Designing a minibinder against a PilZ domain-containing protein

A polar glutamine stands among leucines, isoleucines and valines on a helical face of the target, a PilZ domain-containing protein from Aeromonadales. A 65-residue minibinder was designed against this face. All structures and outcomes here came from model predictions, not from experiments.

Target sequence: MADPYFSVEYSAQVNLIPLGDDETVPEVSHLEADIPAPFRLISEVTRIDTHQARLLRNLDEHASDLVEIINQQSRKIDLVLSFVLAGQDDPDCRYRTLTLGGGGFQFESRHAMTDGQRVRIKLFLPEHSVAVYGYGEVHAEPETGHYRCDFTAIREQDRDALIRASLQQQARQLKARAEQRAQQNDKPAS

Starting binder: MDDEDKEKRLEIVIEALIEHIEIIKEQMEKNSDSTSPDDLRELIELLKENKKKLEELKKFLKKGE

Predicted complex (target, then binder):
Amino acid sequence: MADPYFSVEYSAQVNLIPLGDDETVPEVSHLEADIPAPFRLISEVTRIDTHQARLLRNLDEHASDLVEIINQQSRKIDLVLSFVLAGQDDPDCRYRTLTLGGGGFQFESRHAMTDGQRVRIKLFLPEHSVAVYGYGEVHAEPETGHYRCDFTAIREQDRDALIRASLQQQARQLKARAEQRAQQNDKPAS
Amino acid sequence: MDDEDKEKRLEIVIEALIEHIEIIKEQMEKNSDSTSPDDLRELIELLKENKKKLEELKKFLKKGE
Repeated sequence: MADPYFSVEYSAQVNLIPLGDDETVPEVSHLEADIPAPFRLISEVTRIDTHQARLLRNLDEHASDLVEIINQQSRKIDLVLSFVLAGQDDPDCRYRTLTLGGGGFQFESRHAMTDGQRVRIKLFLPEHSVAVYGYGEVHAEPETGHYRCDFTAIREQDRDALIRASLQQQARQLKARAEQRAQQNDKPAS
Repeated sequence: MDDEDKEKRLEIVIEALIEHIEIIKEQMEKNSDSTSPDDLRELIELLKENKKKLEELKKFLKKGE
């Protein structure tokens, strides 16, 4: 028995590009070469920042200024990367998720989609600096009238990033509910 | 502003960042006597990584055609 992946209410922008019958889903071991540069580069940002922070702790005052200049360059590069990623969004294939987790997401579609349709996925979570390029399979959910896209090819580092982002989103939702209860309890009697 | 103008502006920014990285790299090599050689190599490698990212983005924007 396998537990389902954790999922949370999360409205995120996603592109679902149908695959033709003659298109194949890459093996996960070859997926890296298929991913366009902006999606590969955004996933590497955190690793480089950690290395730069370590160098700052070990350098003298003059070298510390140079590291800071390099860090400013890195932040400008990340900004350029965010604009390039925003340009990757295709409005003709755009949907919004209802839920999101490490295994996939639910979404709505006004037009019918074929059950089992294979898709290329571009998923954007800009507030977490996450963008995922992968592959999935769409299934209808008759009980809700929605669809679910299950990932069929995704880098494990991207799955881990989605799981982390989903947990952060759930934490924000729980905090917001607790603040509403506190505000309700603090209302003056009138 | 249309998408073509945004892409041209991004390419200009990318080129400026590449040029600025090369200037920093030259200054580091010229003024290397106050920092250990290993630390200078680490800093140069960081600049090379940043330049590599910029070159990949530049290539992507020119459309891998």

That glutamine, Q73, faced the binder's first helix, which ran along target residues L66 to F83. The second helix covered a broader strip, including the target's L41, L55, I70, I77 and V84. Each trial applied mutations to the parent sequence, meaning the best design up to that point, and was compared with it.

Trial 1. Binding after I21V was predicted to be stronger. In the binder's first helix, I21 had rested against the target's Q73, whereas valine, one carbon smaller, only grazed it. The contacts did not explain the gain, though a smaller side chain may have let the helix settle more comfortably. I21V was carried forward.

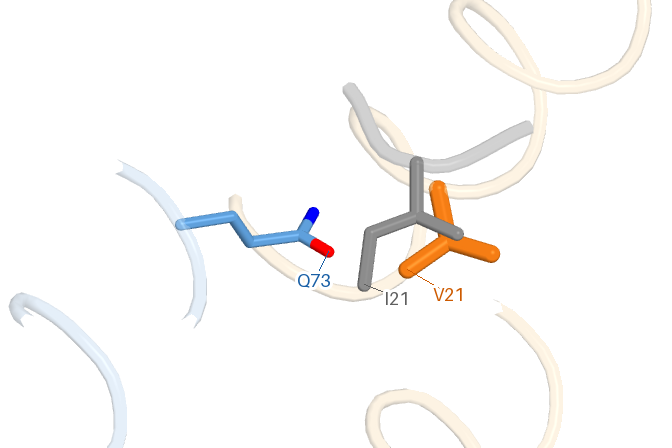
I21V beside the target's Q73, with the old side chain in gray, the new one in orange and target residues in blue. Only one of the repeated predictions is pictured each time, with dashes for its possible hydrogen bonds; the description keeps to bonds found in a majority of the models.

Trial 2. Predicted affinity following L17V+E65T turned out much lower. Binder L17, in the first helix, had leaned on the target's K76 and made a backbone hydrogen bond to Q73. Valine kept only a packing contact with Q73, and it is also a poorer helix former than leucine. At the binder's C terminus, threonine gave up the faint contact of E65 with the target's Q88. Position 17 seemed the likelier cause, but it was not tested alone. Both mutations were discarded.

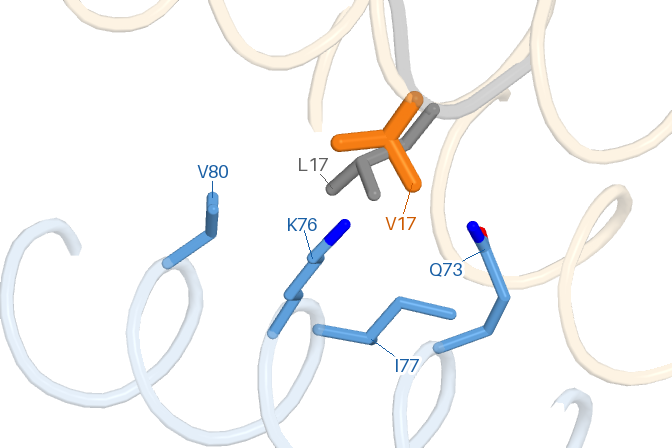
L17V with target residues Q73, K76, I77 and V80.

Trial 3. With L10E+L54Y, the modelled complex seemed far more loosely bound. The binder's L10, in the first helix, had lain against target F83, and its L54, in the second, against target I77. The variant could not be placed on the target with confidence, so its contacts were unknown. A charge beside an aromatic ring or a bulky tyrosine in place of leucine could each have been disruptive. The parent sequence stayed.

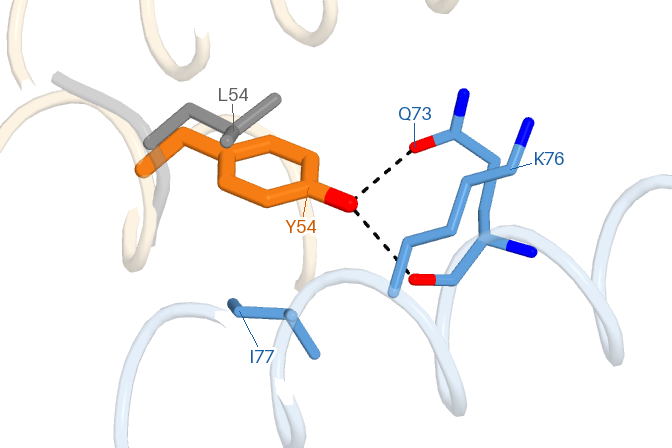
L54Y with target residues Q73, K76 and I77.

Trial 4. With L10N+H20L included, the binder was expected to fall far short of the parent sequence. Asparagine at position 10 only brushed the target's F83 and V84, and leucine at position 20 could not make the hydrogen bond that histidine had made to target Q73. Binder V13 and L17 picked up hydrophobic contacts, while L57 lost the target's V84. Putting a polar group at a greasy spot and a greasy group at a polar one plausibly cost more than those gains returned. Neither mutation was kept.

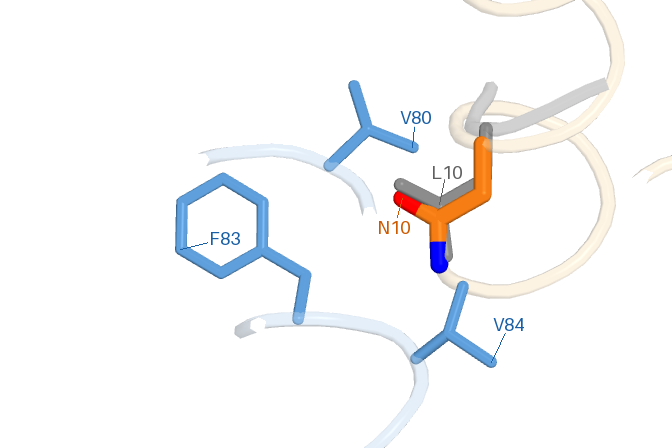
L10N with target residues V80, F83 and V84.

Trial 5. The E42I variant was predicted to bind about as strongly as the parent sequence. Binder E42, early in the second helix, had packed against the target's L55. Isoleucine made only glancing contact with target L56 and L59, and binder L46 also lost L55. The added hydrophobic group apparently found no snug place to sit, and it was not adopted.

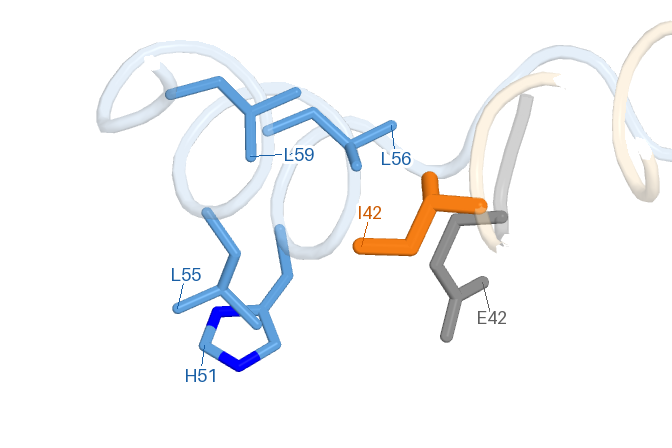
E42I with target residues H51, L55, L56 and L59.

Trial 6. For this binder, I24T+K53R helped predicted binding. In the first helix, I24 had touched the target's I69 and I70, whereas threonine used its hydroxyl to hydrogen-bond to Q73. Binder L17 and H20 lost their hydrogen bonds to that glutamine, though H20 still lay against it. In the second helix, arginine kept the contacts of K53 with target L41 and I77, added I48 and formed a salt bridge with D78. Arginine suits such a spot because its long stem can cover hydrophobic residues while its charged tip reaches an acid. Binder E49 also gained a salt bridge with target R47. The credit could not be divided between the mutations, and both entered the parent sequence.

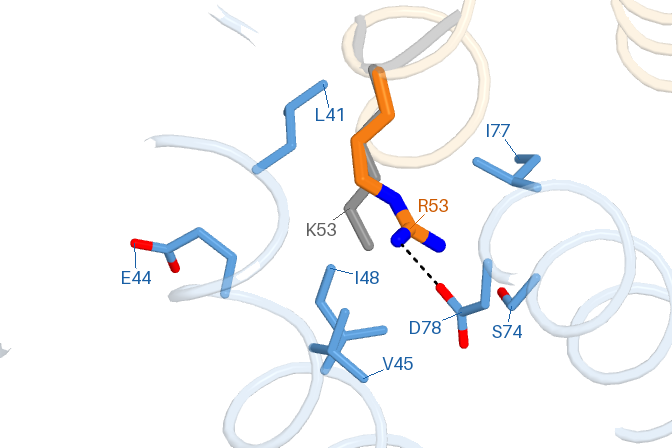
K53R with target residues L41, I48, I77 and D78 among those shown.

Trial 7. Binding after R53L+L57W was computed to be much weaker. Leucine at position 53 stayed on the target's L41 and met E44 and V45, but lost I48, I77 and the salt bridge to D78. One turn along, tryptophan traded the contacts of L57 with target L41 and V84 for V45, I77, V80 and L81. Even the distant binder L43 changed partners, suggesting that the whole second helix had shifted. The pair was dropped.

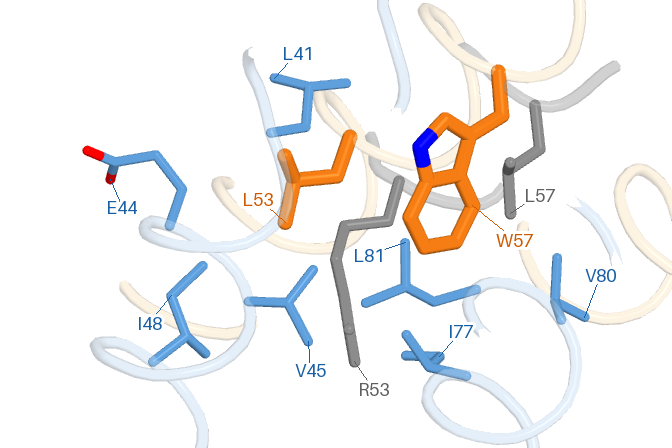
R53L+L57W with target residues L41, E44, V45, I48, I77, V80 and L81.

Trial 8. Predicted affinity following E49Q+E56V was essentially unchanged. These second-helix glutamates had formed salt bridges, E49 with the target's R47 and E56 with its R40. The neutral replacements lost those bridges but still lay against target I48 and L41, respectively. The bridges therefore seemed to add little, as is common for charge pairs exposed to water. The parent sequence was retained.

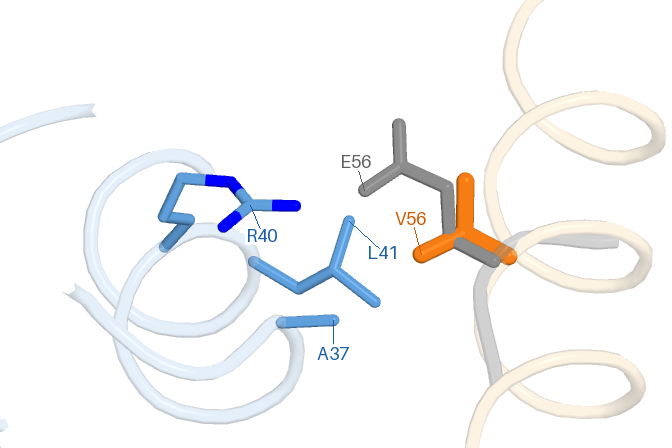
E56V with target residues A37, R40 and L41.

Trial 9. With L43M+E56A, the modelled complex seemed about as tightly bound. Methionine, flexible and similar in size to leucine, kept the second helix on the target's L66, V67 and I70, though it lost A63. Alanine at position 56 gave up the bridge to target R40 and scarcely reached A37 and L41, again suggesting that E56 was dispensable. Neither mutation was taken up.

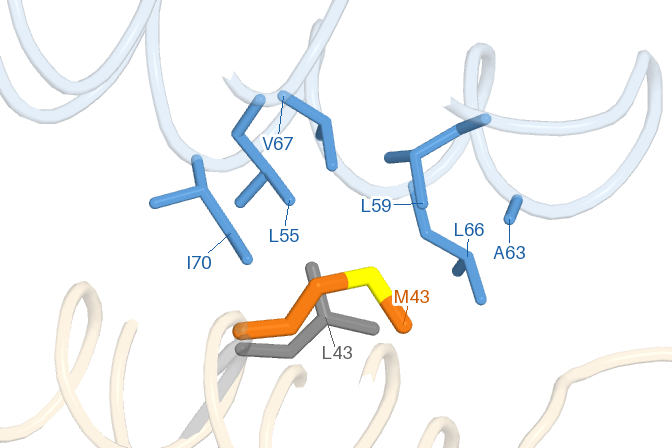
L43M with target residues A63, L66, V67 and I70 among those shown.

Trial 10. Carrying L17F+L46F, the binder was expected to underperform the parent sequence by a wide margin. F17 kept the target's K76 and added V80. In the middle of the second helix, F46 kept target Q52, L55 and I70 but lost V67. These modest contact changes did not explain so large a drop, although rigid rings may have fitted poorly in spaces that suited leucine. Both were discarded.

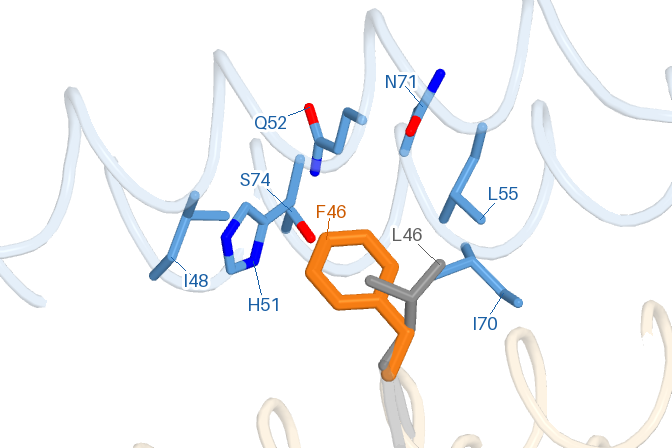
L46F with target residues Q52, L55 and I70 among those shown.

Trial 11. The L17W+L61M variant was predicted to bind far less strongly than the parent sequence. Tryptophan touched the target's Q73 as well as K76, and binder H20 regained its hydrogen bond to Q73. Near the end of the second helix, methionine met target V84 just as leucine had. No lost contact accounted for the result, and crowding by tryptophan was only a possibility. The parent sequence stood.

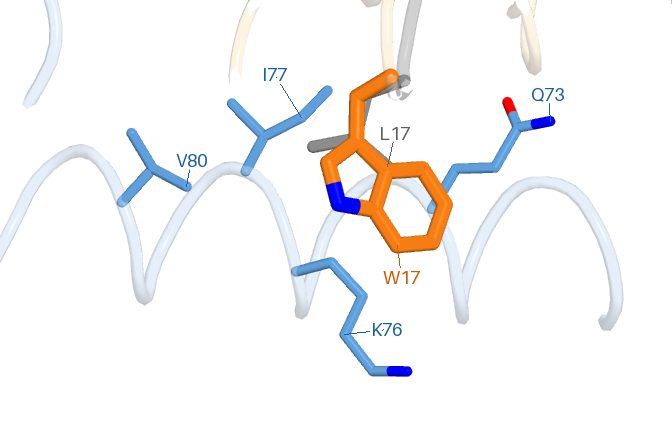
L17W with target residues Q73, K76, I77 and V80.

Trial 12. For this binder, L46F+F60Y greatly hindered predicted binding. This time F46 left the patch formed by target Q52, L55, V67 and I70 for T46, I48 and H51, and binder N50 lost its hydrogen bond to the backbone of target I70. Late in the second helix, tyrosine kept the contacts of F60 with target A37, P38 and V84 and hydrogen-bonded to Q88. Suspicion fell on L46F, which was shared with trial 10 but was not isolated in either. The pair was rejected.

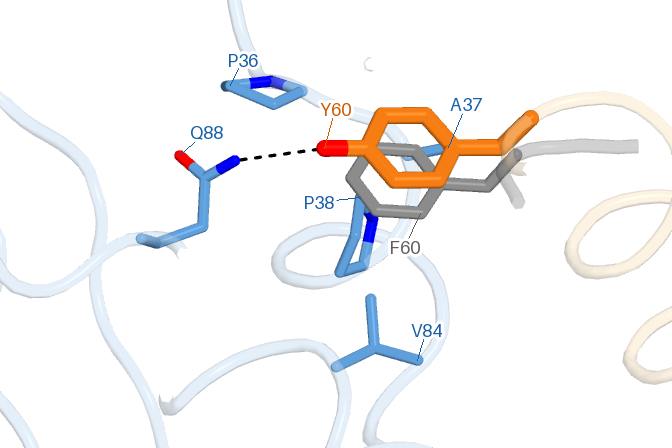
F60Y with target residues P36, A37, P38, V84 and Q88.

Trial 13. Binding after V21F was predicted to be much weaker. Like valine, phenylalanine made only faint contact with the target's Q73. Binder H20 regained its hydrogen bond to that glutamine, while the distant L61 lost target V84. Since valine had also beaten isoleucine, position 21 seemed to favor a small side chain, perhaps because bulk there disturbed the packing of the binder's own helices. V21 stayed.

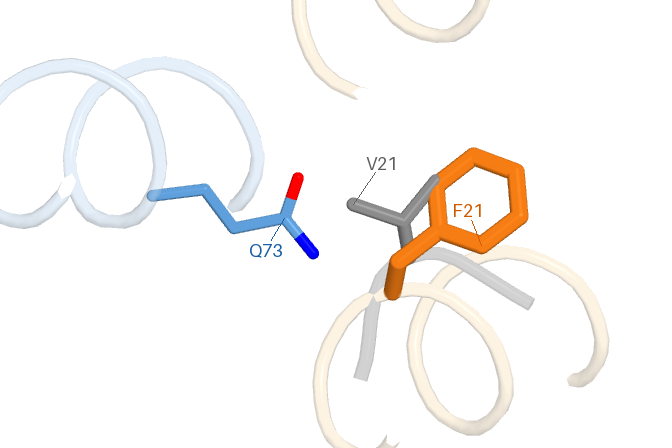
V21F beside the target's Q73.

Trial 14. Predicted affinity following E49K turned out about the same. Lysine lost the contact with target I48 and replaced the salt bridge to R47 with a nearby like charge. That even charge reversal was tolerated supported the view that position 49 contributed little. The mutation was not kept.

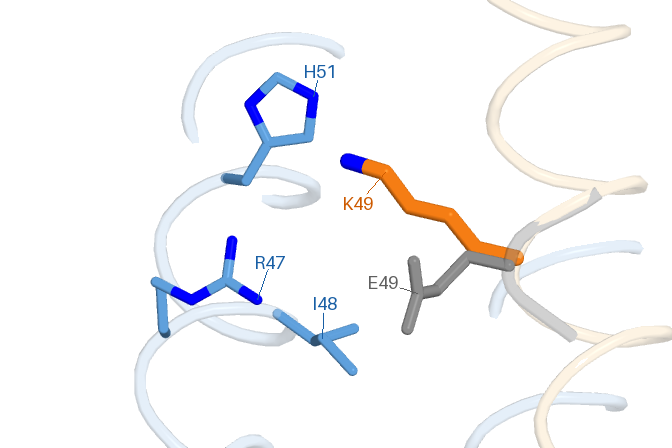
E49K with target residues R47, I48 and H51.

Trial 15. With T35V, the modelled complex seemed just as tightly bound. In the loop between the binder's helices, threonine had skimmed the target's H62 and L66, and the similarly shaped valine skimmed A63 and L66. Such light contact probably left little to gain or lose, and T35 remained.

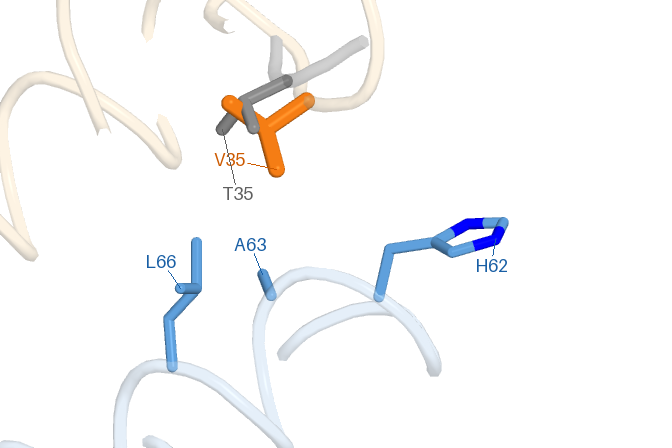
T35V with target residues H62, A63 and L66.

Trial 16. With L17Q+L54F included, the binder was expected to trail the parent sequence badly. Q17 still lay on the target's K76, and F54 touched K76 as well as I77. However, binder N50 lost its hydrogen bond to the backbone of target I70, and R53 lost its salt bridge to D78. The larger ring may have displaced the second helix, or the polar glutamine may have loosened the packing around position 17. Neither mutation was carried forward.

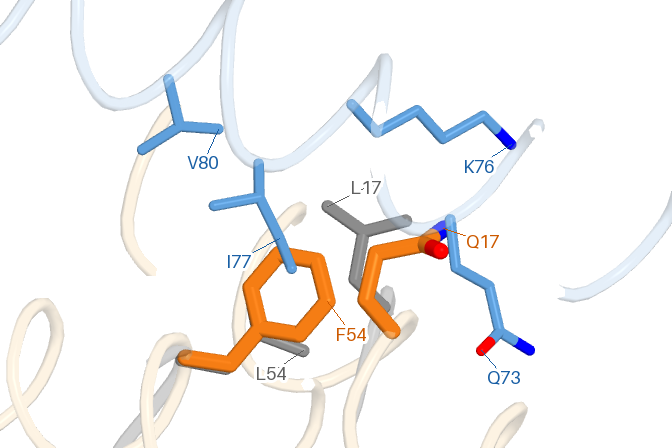
L17Q+L54F with target residues Q73, K76, I77 and V80.

The best design overall was I21V+I24T+K53R, from trial 6. It had a confidently modelled interface and was predicted to bind far more strongly than the starting binder.

Final binder: MDDEDKEKRLEIVIEALIEHVEITKEQMEKNSDSTSPDDLRELIELLKENKKRLEELKKFLKKGE

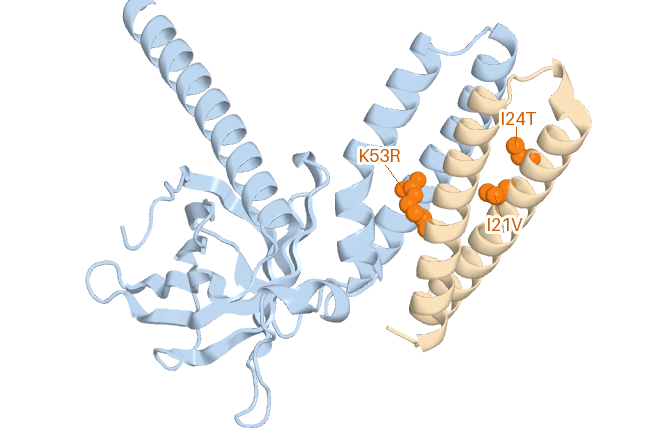
The whole final complex, with the target in pale blue, the binder in pale orange and the side chains that differ from the start as orange spheres.

For this target, the predictions favored a hydrophobic strip of moderately sized side chains. Binder L43 and L46 covered the target's L55, L66, V67 and I70, while L54, L57, F60 and L61 continued over I77, L41 and V84. On the first helix, L10, I14 and L17 met target F83, V80 and K76. Polar groups were favored where they had partners: binder T24 and N50 hydrogen-bonded to target Q73, N50 also to S74, and R53 paired with D78. Position 21 did best with the small valine, while the substitutions tried at 35, 42, 43, 49 and 56 made little difference.

The predictions argued against a large ring at binder position 21. They also disfavored aromatics at 17, 46, 54 and 57, polar residues at 10, and the other replacements tried for L17, though all of these came paired with a second mutation. Added hydrophobic bulk did not improve any modelled design, even when it brought new contacts.